User: How does an antibody grip a mostly helical surface where a cluster of arginines, many glutamates and a few exposed hydrophobic side chains all need different partners? My target is the RGS domain of pig rhodopsin kinase GRK7, and the binder is an antibody Fv.

Target: FNSLCEQQPIGRRLFRDFLATVPAYQEAMGFLEEVQSWELAEEGPAKGSTLQALVATCAVAPNPGQPHSFLSPALVTKCQAATTDEERASLVEQAKAEAMAFLQDQPFREFLVSPFYDKFL

Starting Fv: VH: EVQLVQSGAEVKKPGSSVKVSCKASGGTFNTYLISWVRQAPGQGLEWMGVIDPSNGNTNYAQKFQGRVTITADESTSTAYMELSSLRSEDTAVYYCARANPFSDLLLSWGQGTLVTVSS VL: NFMLTQPHSVSESPGKTVTISCTRSSGNIEDYDVQWYQQRPGSAPTTVIYEDDKRPSGVPDRFSGSIDSSSNSASLTISGLKTEDEADYYCQSSGDSSYSVVFGGGTKLTVL

Predicted complex (target, then binder):
Amino acid sequence: FNSLCEQQPIGRRLFRDFLATVPAYQEAMGFLEEVQSWELAEEGPAKGSTLQALVATCAVAPNPGQPHSFLSPALVTKCQAATTDEERASLVEQAKAEAMAFLQDQPFREFLVSPFYDKFL
Amino acid sequence: EVQLVQSGAEVKKPGSSVKVSCKASGGTFNTYLISWVRQAPGQGLEWMGVIDPSNGNTNYAQKFQGRVTITADESTSTAYMELSSLRSEDTAVYYCARANPFSDLLLSWGQGTLVTVSS
Amino acid sequence: NFMLTQPHSVSESPGKTVTISCTRSSGNIEDYDVQWYQQRPGSAPTTVIYEDDKRPSGVPDRFSGSIDSSSNSASLTISGLKTEDEADYYCQSSGDSSYSVVFGGGTKLTVL
Repeated sequence: FNSLCEQQPIGRRLFRDFLATVPAYQEAMGFLEEVQSWELAEEGPAKGSTLQALVATCAVAPNPGQPHSFLSPALVTKCQAATTDEERASLVEQAKAEAMAFLQDQPFREFLVSPFYDKFL
Repeated sequence: EVQLVQSGAEVKKPGSSVKVSCKASGGTFNTYLISWVRQAPGQGLEWMGVIDPSNGNTNYAQKFQGRVTITADESTSTAYMELSSLRSEDTAVYYCARANPFSDLLLSWGQGTLVTVSS
Repeated sequence: NFMLTQPHSVSESPGKTVTISCTRSSGNIEDYDVQWYQQRPGSAPTTVIYEDDKRPSGVPDRFSGSIDSSSNSASLTISGLKTEDEADYYCQSSGDSSYSVVFGGGTKLTVL
């Protein structure tokens, strides 16, 4: 991921277009977008409410009866048990790291053999 | 949330070097990039370079190539920017910022460090 | 090497609409993300638009971003201008190499 996308900035935009076509990958990308929006928000009550909603999202698998598509079971359990905003902020950072690692593994390998990558070439 | 805290203001003589620190707190240090941007008094924003803290790889703006060195210490969650052979034109506020590796958005900015270069 | 060109200054009355342009000198602007930052005197920049047209949480919807491929430019539009919108505004896009960044020259917005 880093080697290819570092050399070809247009490739990052095409990768995001690819991710939007796969519902499970779109879920991880959408989560990272919500985290970034929260990180950019000014301090205030709304920021605290958004943090709680982000952790609640992490505490529930998007598809009932299936494991979480991009978060480890251990992290999901910790999100379910969180009681303070300090814990929640730390868990969101861990979830961000897991979502990014997820997208840079199998989804990126699938991008490299997709029609989107052909446009990059 | 990740906060970036920079070292304090510095006064330097021409020909010397300055090393500005940028400490990340409240989050994972090596998930995003650290970019350095400066702003001379009354002037615009000028990108200096970037480091990927996970592997130490850097890229520098051509204007600063050979004078700037950006490093990161993962164990202390601190990035450093060193600018050598200082001139009066290097008087500026120096910012560090976290950069999104997917979009190059600079999402979290340090408070800035004023470096004054005078004889 | 390319440049992002912004007007040096713009002014408009409270309640009106202003548009700040950002023109890319080479390469297609639509192939890269465009960010917009607001900076007040003595403060670090803050993001008002990212990825062409997205607003961070808490930024009023009177701020909007757009891309015009035919003029190879991005625009920041601020409607319902308020005196607190008086600031410097910078566009930013990706450079030609590994995570490199290019800023526009900045636009001083005056609300009269």

Reply: It has to match charges locally and cover hydrophobic patches without leaving buried polar groups unpaired. All structures and binding outcomes here are computed, not measured. Numbering runs sequentially along each chain, without an antibody numbering scheme. Each mutant is built on and compared with the best design so far, initially your starting Fv.

User: What happens with heavy-chain D52Y/light-chain G95Y?

Reply: The CDR-H2 aspartate sits near the like-charged target E6, and the CDR-L3 glycine grazes target P9. Predicted binding is about the same, so neither swap stays. Heavy-chain Y52 rests against target E6 and Q7 and hydrogen-bonds to the E6 backbone, but lost CDR-H1 packing may offset that.

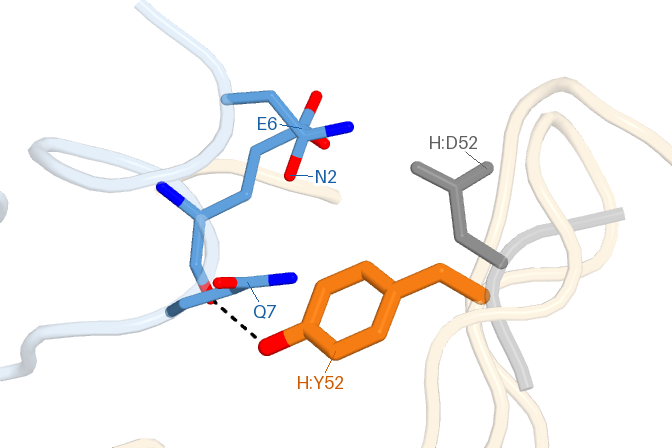
Heavy-chain D52Y near target N2, E6 and Q7, with the old side chain gray, the new one orange and target residues blue. In every panel, a dashed line is a polar contact in that particular model; some don't hold up in repeat predictions, and the text doesn't count them.

User: And heavy-chain L105V/light-chain Y32F?

Reply: The CDR-H3 leucine touches target Q36, while the CDR-L1 tyrosine covers target P9 and I10. This mutant is predicted to bind far better and becomes the best design so far. The valine adds contact with target L40, the phenylalanine keeps both partners, and heavy-chain Y32 and N100 gain hydrogen bonds to target E39. The Fv may sit more snugly, though neither swap can be credited alone.

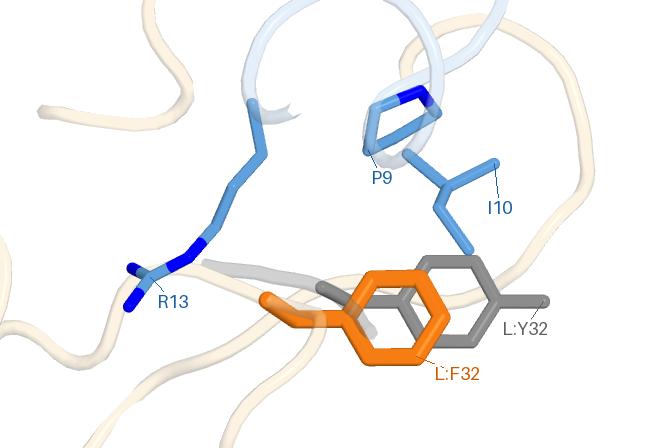
Light-chain Y32F beside target P9, I10 and R13.

User: What about light-chain E51Q/S57N, in CDR-L2?

Reply: The glutamate hydrogen-bonds to target Q36 but lies near acidic E33; the serine bonds to target S37 and T50. Predicted binding hardly changes, and both swaps are dropped. The glutamine leans on target R16, and the asparagine holds S37 but loses T50. Relieved repulsion may balance the lost bonds.

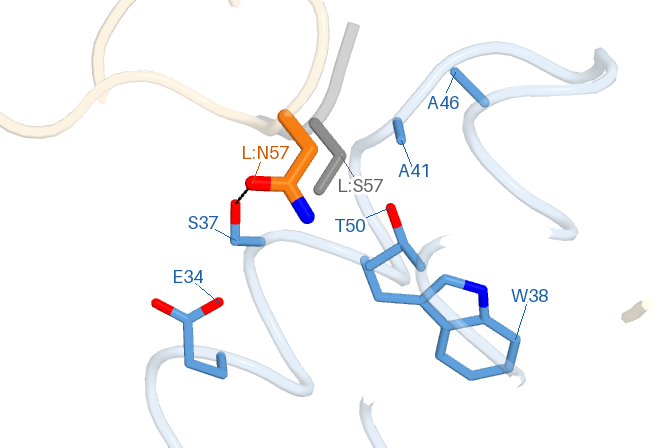
Light-chain S57N among target S37, W38, A41 and T50.

User: How does heavy-chain F102D fare?

Reply: This CDR-H3 ring lies against target F1 and M100. The mutant is predicted to bind about equally well, so phenylalanine stays. The aspartate touches target E6, with backbone hydrogen bonds to R12 and R16, perhaps trading hydrophobic contact for polar contact of similar worth.

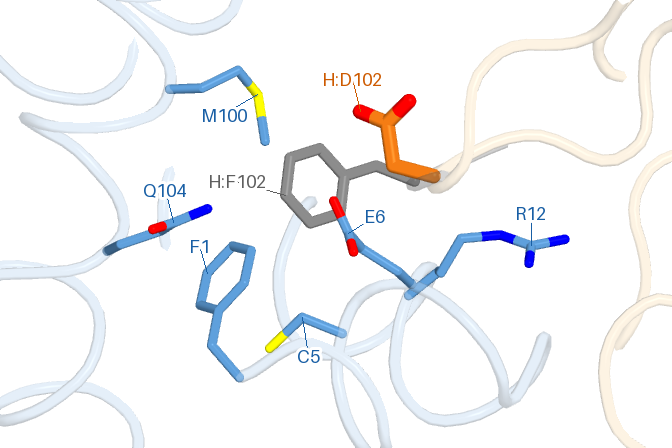
Heavy-chain F102D with target F1, E6, R12 and M100.

User: And heavy-chain P101F/D104N, on either side of it?

Reply: The proline touches target E6, and the aspartate forms a salt bridge with target R12. The pair is predicted to bind far worse and is discarded. The new ring contacts target F1, E6, R12 and M100, but the salt bridge goes, as do hydrogen bonds to target E39 and K96. Its bulk may disturb the loop, though the two effects are not separated here.

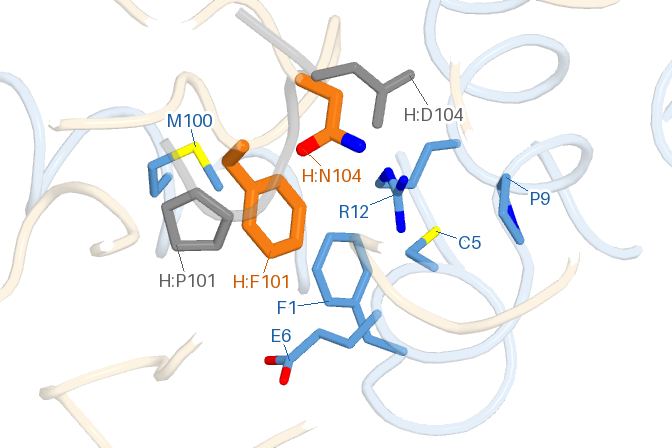
Heavy-chain P101F/D104N near target F1, E6, R12 and M100.

User: What does light-chain F32E/S98H do?

Reply: The phenylalanine covers target P9 and I10, and the CDR-L3 serine bonds to the backbone of target Q7. This mutant is predicted to bind worse and is set aside. The pose shifts, with the glutamate touching only I10 and the histidine meeting target E6 and P9. A charge probably suits that hydrophobic patch poorly, but the histidine may also contribute.

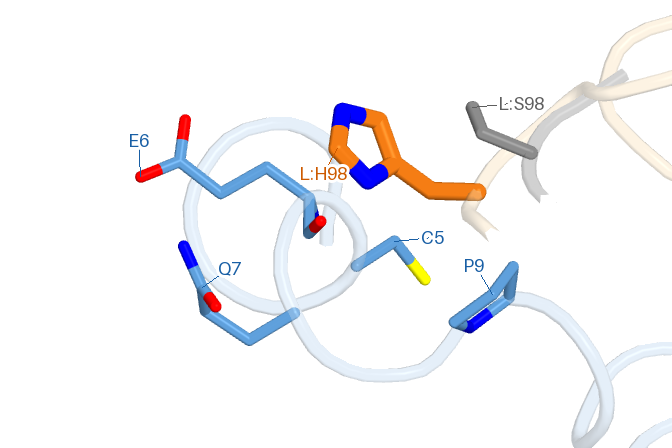
Light-chain S98H beside target E6, Q7 and P9.

User: What about light-chain S57Q alone?

Reply: Serine uses both backbone and hydroxyl to bond with target S37, and also bonds to T50. With glutamine the Fv is predicted to bind worse, so serine remains. The new residue keeps a bond to T50 but leaves S37 for target A41 and E42. Since asparagine retained S37, glutamine may be too long for that close approach.

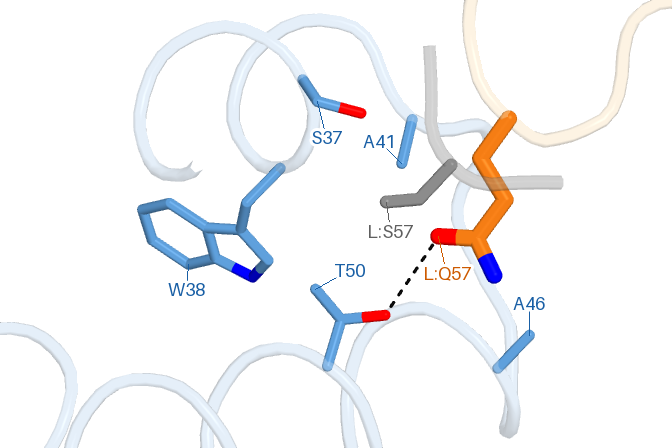
Light-chain S57Q with target S37, A41 and T50.

User: And heavy-chain N100Q/light-chain D33Q?

Reply: The CDR-H3 asparagine hydrogen-bonds to target Q36, E39 and K96, and the CDR-L1 aspartate pairs with target R13 and R16. The mutant is predicted to bind far worse and is rejected. Its placement is too uncertain to describe new contacts. Disrupting either polar network, or both, could be responsible.

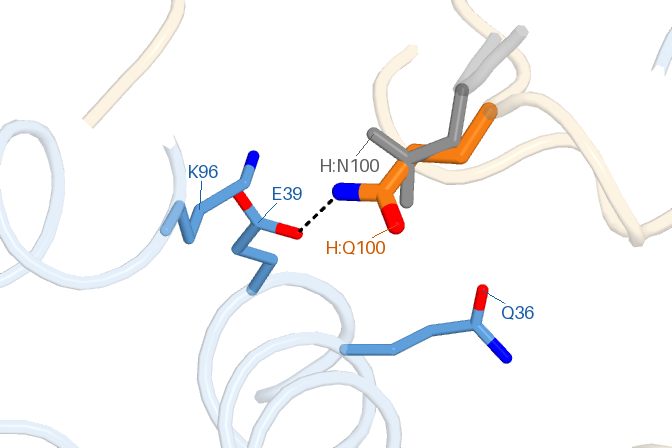
Heavy-chain N100Q with target Q36, E39 and K96.

User: How about heavy-chain L107Y?

Reply: This leucine, late in CDR-H3, rests on target Q36, E39 and L40. Predicted binding is essentially level, and the swap is not kept. Tyrosine still covers E39 and L40. Heavy-chain R98 gains a salt bridge to target E93 while heavy-chain Y32 loses its hydrogen bonds, changes that may cancel.

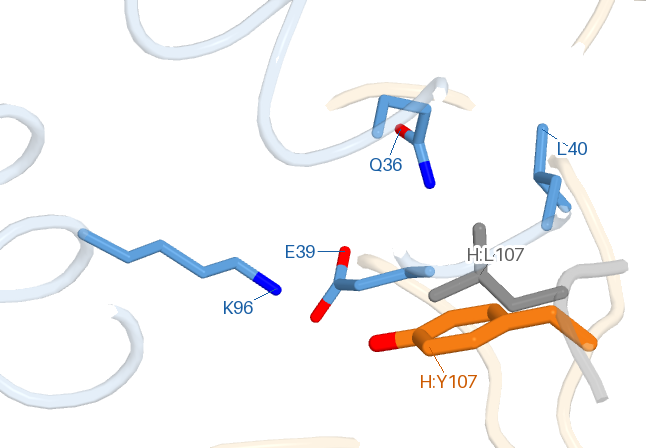
Heavy-chain L107Y near target Q36, E39, L40 and K96.

User: What comes of heavy-chain D104P?

Reply: The aspartate is paired with target R12. The mutant is predicted to bind much as before, so aspartate stays. Proline lies against R12 without a salt bridge, which suggests that this charge is dispensable, at least when packing replaces it.

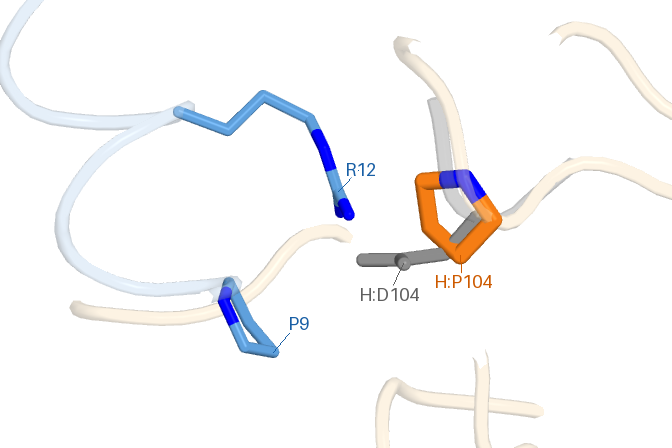
Heavy-chain D104P beside target P9 and R12.

User: And heavy-chain P101N?

Reply: Proline rests against target E6 and cannot donate a hydrogen bond. This mutant is predicted to bind slightly better, making it the best design so far. Asparagine keeps the contact and adds a hydrogen bond to E6, a plausible source of the small gain.

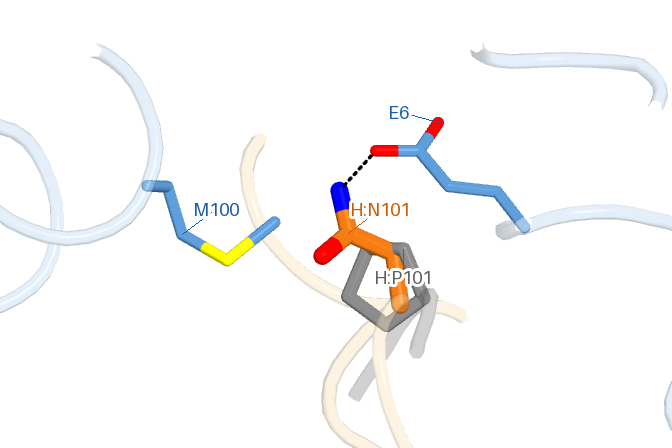
Heavy-chain P101N with target E6 and M100.

User: What does light-chain S98L do?

Reply: The serine now only brushes target Q7. The leucine version is predicted to bind worse and is dropped. It contacts target Q7 and Q8, but heavy-chain N101 loses its bond to target E6, so the cost may arise indirectly, in CDR-H3.

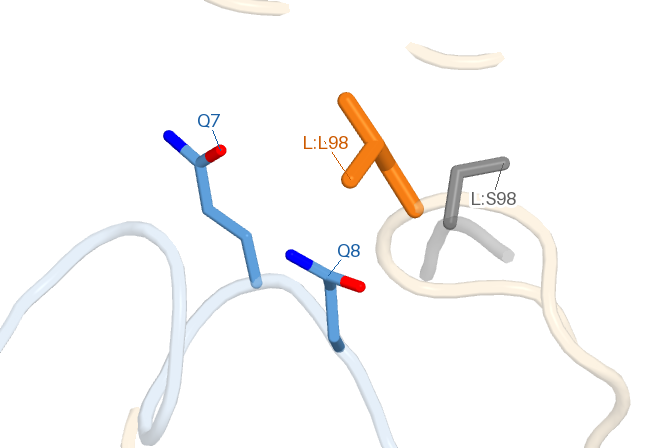
Light-chain S98L beside target Q7 and Q8.

User: And light-chain S98H by itself?

Reply: It replaces the same faint contact with target Q7. This mutant is also predicted to bind worse, so serine stays. Histidine merely skims target Q7 and P9, and the bond from heavy-chain N101 to target E6 again disappears. Extra bulk here seems to unsettle the neighboring loop.

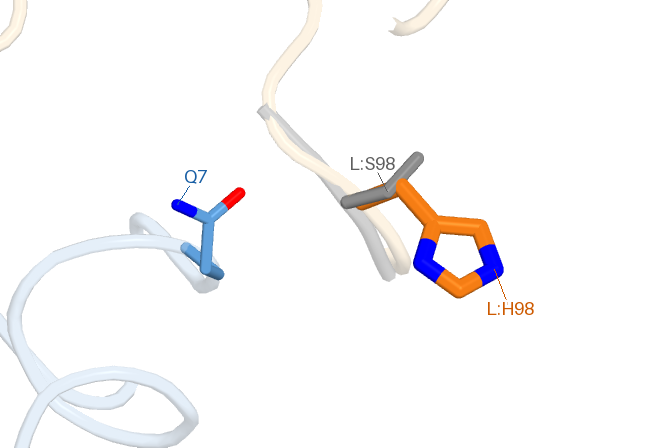
Light-chain S98H next to target Q7.

User: What about heavy-chain N101Y?

Reply: Asparagine touches and hydrogen-bonds to target E6. With tyrosine the design is predicted to bind worse, and asparagine is retained. The ring touches E6 without that bond, and light-chain F32 loses contact with target P9 and I10. Together with the earlier phenylalanine mutant, this suggests that large rings fit poorly here.

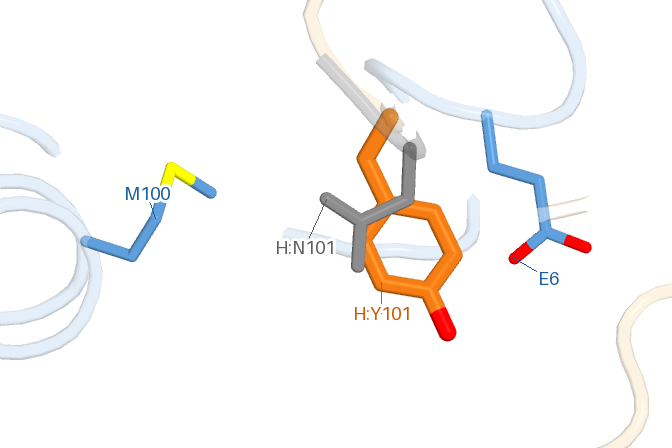
Heavy-chain N101Y near target E6 and M100.

User: How does heavy-chain L107F fare?

Reply: Leucine still lies on target Q36, E39 and L40. The mutant is predicted to bind better and is now the best design so far. Phenylalanine covers E39 and L40, while heavy-chain T28 gains a hydrogen bond to target E93 and light-chain T46 meets target E42. Tyrosine had the same two partners without a gain, so its hydroxyl may be unhelpful, although that mutant also lacked heavy-chain N101.

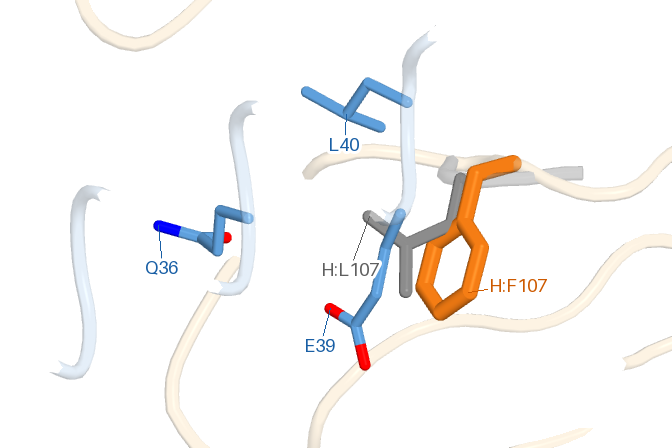
Heavy-chain L107F with target Q36, E39 and L40.

User: And heavy-chain V105W?

Reply: Valine sits against target L40. The tryptophan mutant is predicted to bind far worse and is discarded. The pose moves, the indole scarcely reaches target Q36, and heavy-chain N100 loses its bonds to target E39 and K96. There is probably no room for so large a side chain.

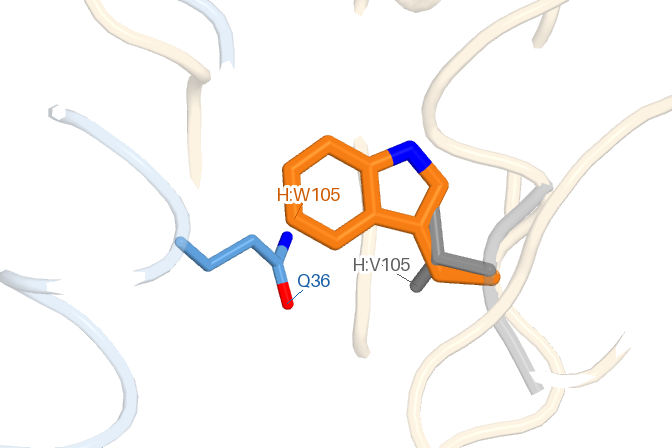
Heavy-chain V105W near target Q36, with the old binder overlaid on the new pose.

User: What happens with light-chain D33G?

Reply: The aspartate forms salt bridges with target R13 and R16. Without it the Fv is predicted to bind far worse, so it stays. Glycine makes only glancing contact with R13. This single swap points to the charge pairing as an anchor, and may partly explain the earlier mutant containing light-chain D33Q.

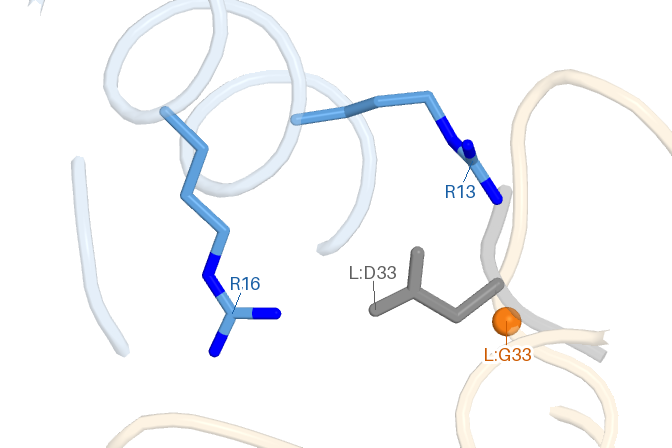
Light-chain D33G beside target R13 and R16.

User: What about light-chain S98L now that heavy-chain F107 is present?

Reply: Here the serine both touches and hydrogen-bonds to target Q7. Once more the mutant is predicted to bind worse and is not kept. Leucine meets target Q7 and Q8 but cannot replace the hydroxyl's bond, and heavy-chain F102 changes partners, again suggesting that bulk here disturbs CDR-H3.

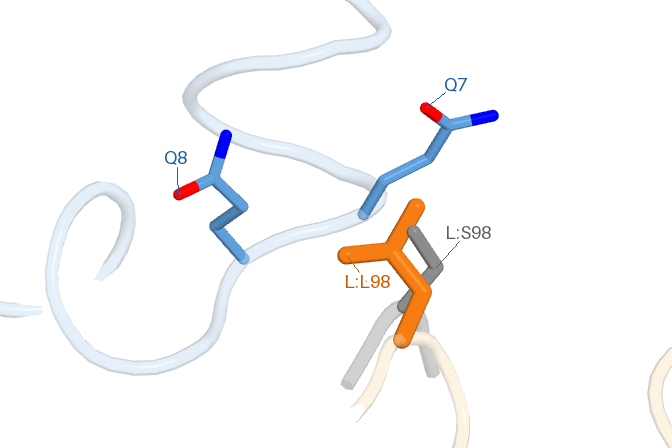
Light-chain S98L with target Q7 and Q8.

User: And heavy-chain T28Y/Y32F, in CDR-H1?

Reply: The threonine hydrogen-bonds to target E93, and the tyrosine to target E39 and K96. This pair is predicted to bind worse and is left out. Heavy-chain Y28 bonds to target S90 and rests on E93, while heavy-chain F32 has no stable target contact. Losing the original hydroxyl bonds is a likely cause, though neither swap is isolated.

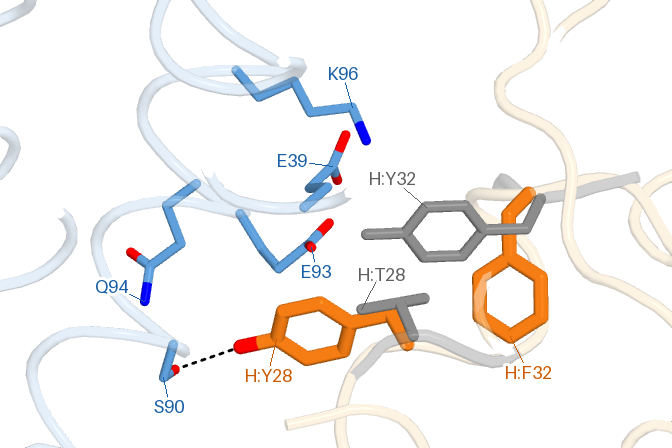
Heavy-chain T28Y/Y32F among target E39, S90, E93 and K96.

User: Which design comes out best overall?

Reply: The one carrying heavy-chain P101N/L105V/L107F and light-chain Y32F. It is predicted to bind far better than the starting Fv, and its interface is modelled with confidence.

Final Fv: VH: EVQLVQSGAEVKKPGSSVKVSCKASGGTFNTYLISWVRQAPGQGLEWMGVIDPSNGNTNYAQKFQGRVTITADESTSTAYMELSSLRSEDTAVYYCARANNFSDVLFSWGQGTLVTVSS VL: NFMLTQPHSVSESPGKTVTISCTRSSGNIEDFDVQWYQQRPGSAPTTVIYEDDKRPSGVPDRFSGSIDSSSNSASLTISGLKTEDEADYYCQSSGDSSYSVVFGGGTKLTVL

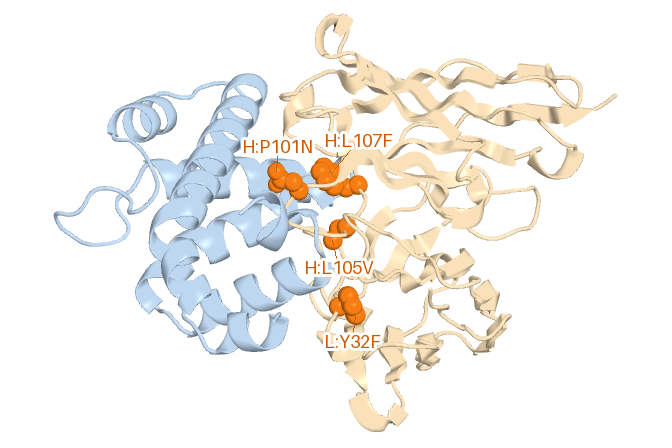
The whole final complex, with the target pale blue, the binder pale orange and side chains that differ from the start as orange spheres.

User: So what does this target want from a binder?

Reply: The predictions favor a carboxylate at light-chain 33, facing target R13 and R16, whereas the charge at heavy-chain 104 and the ring at heavy-chain 102 appear replaceable. Around target L40 they favor compact valine at heavy-chain 105 and phenylalanine at heavy-chain 107. Phenylalanine also suits light-chain 32, by target P9, though its benefit is seen only together with the valine.

Polar groups appear to hold the rest in place: heavy-chain Y32 and N100 for target E39 and K96, heavy-chain T28 for target E93, heavy-chain N101 for target E6, and small serines at light-chain 57 and 98 for target S37 and Q7.

The predictions argue against removing the light-chain 33 charge, placing large rings at heavy-chain 101 or 105, adding bulk at light-chain 98, or lengthening light-chain 57 to glutamine. Larger side chains here often gain a local contact while costing hydrogen bonds elsewhere.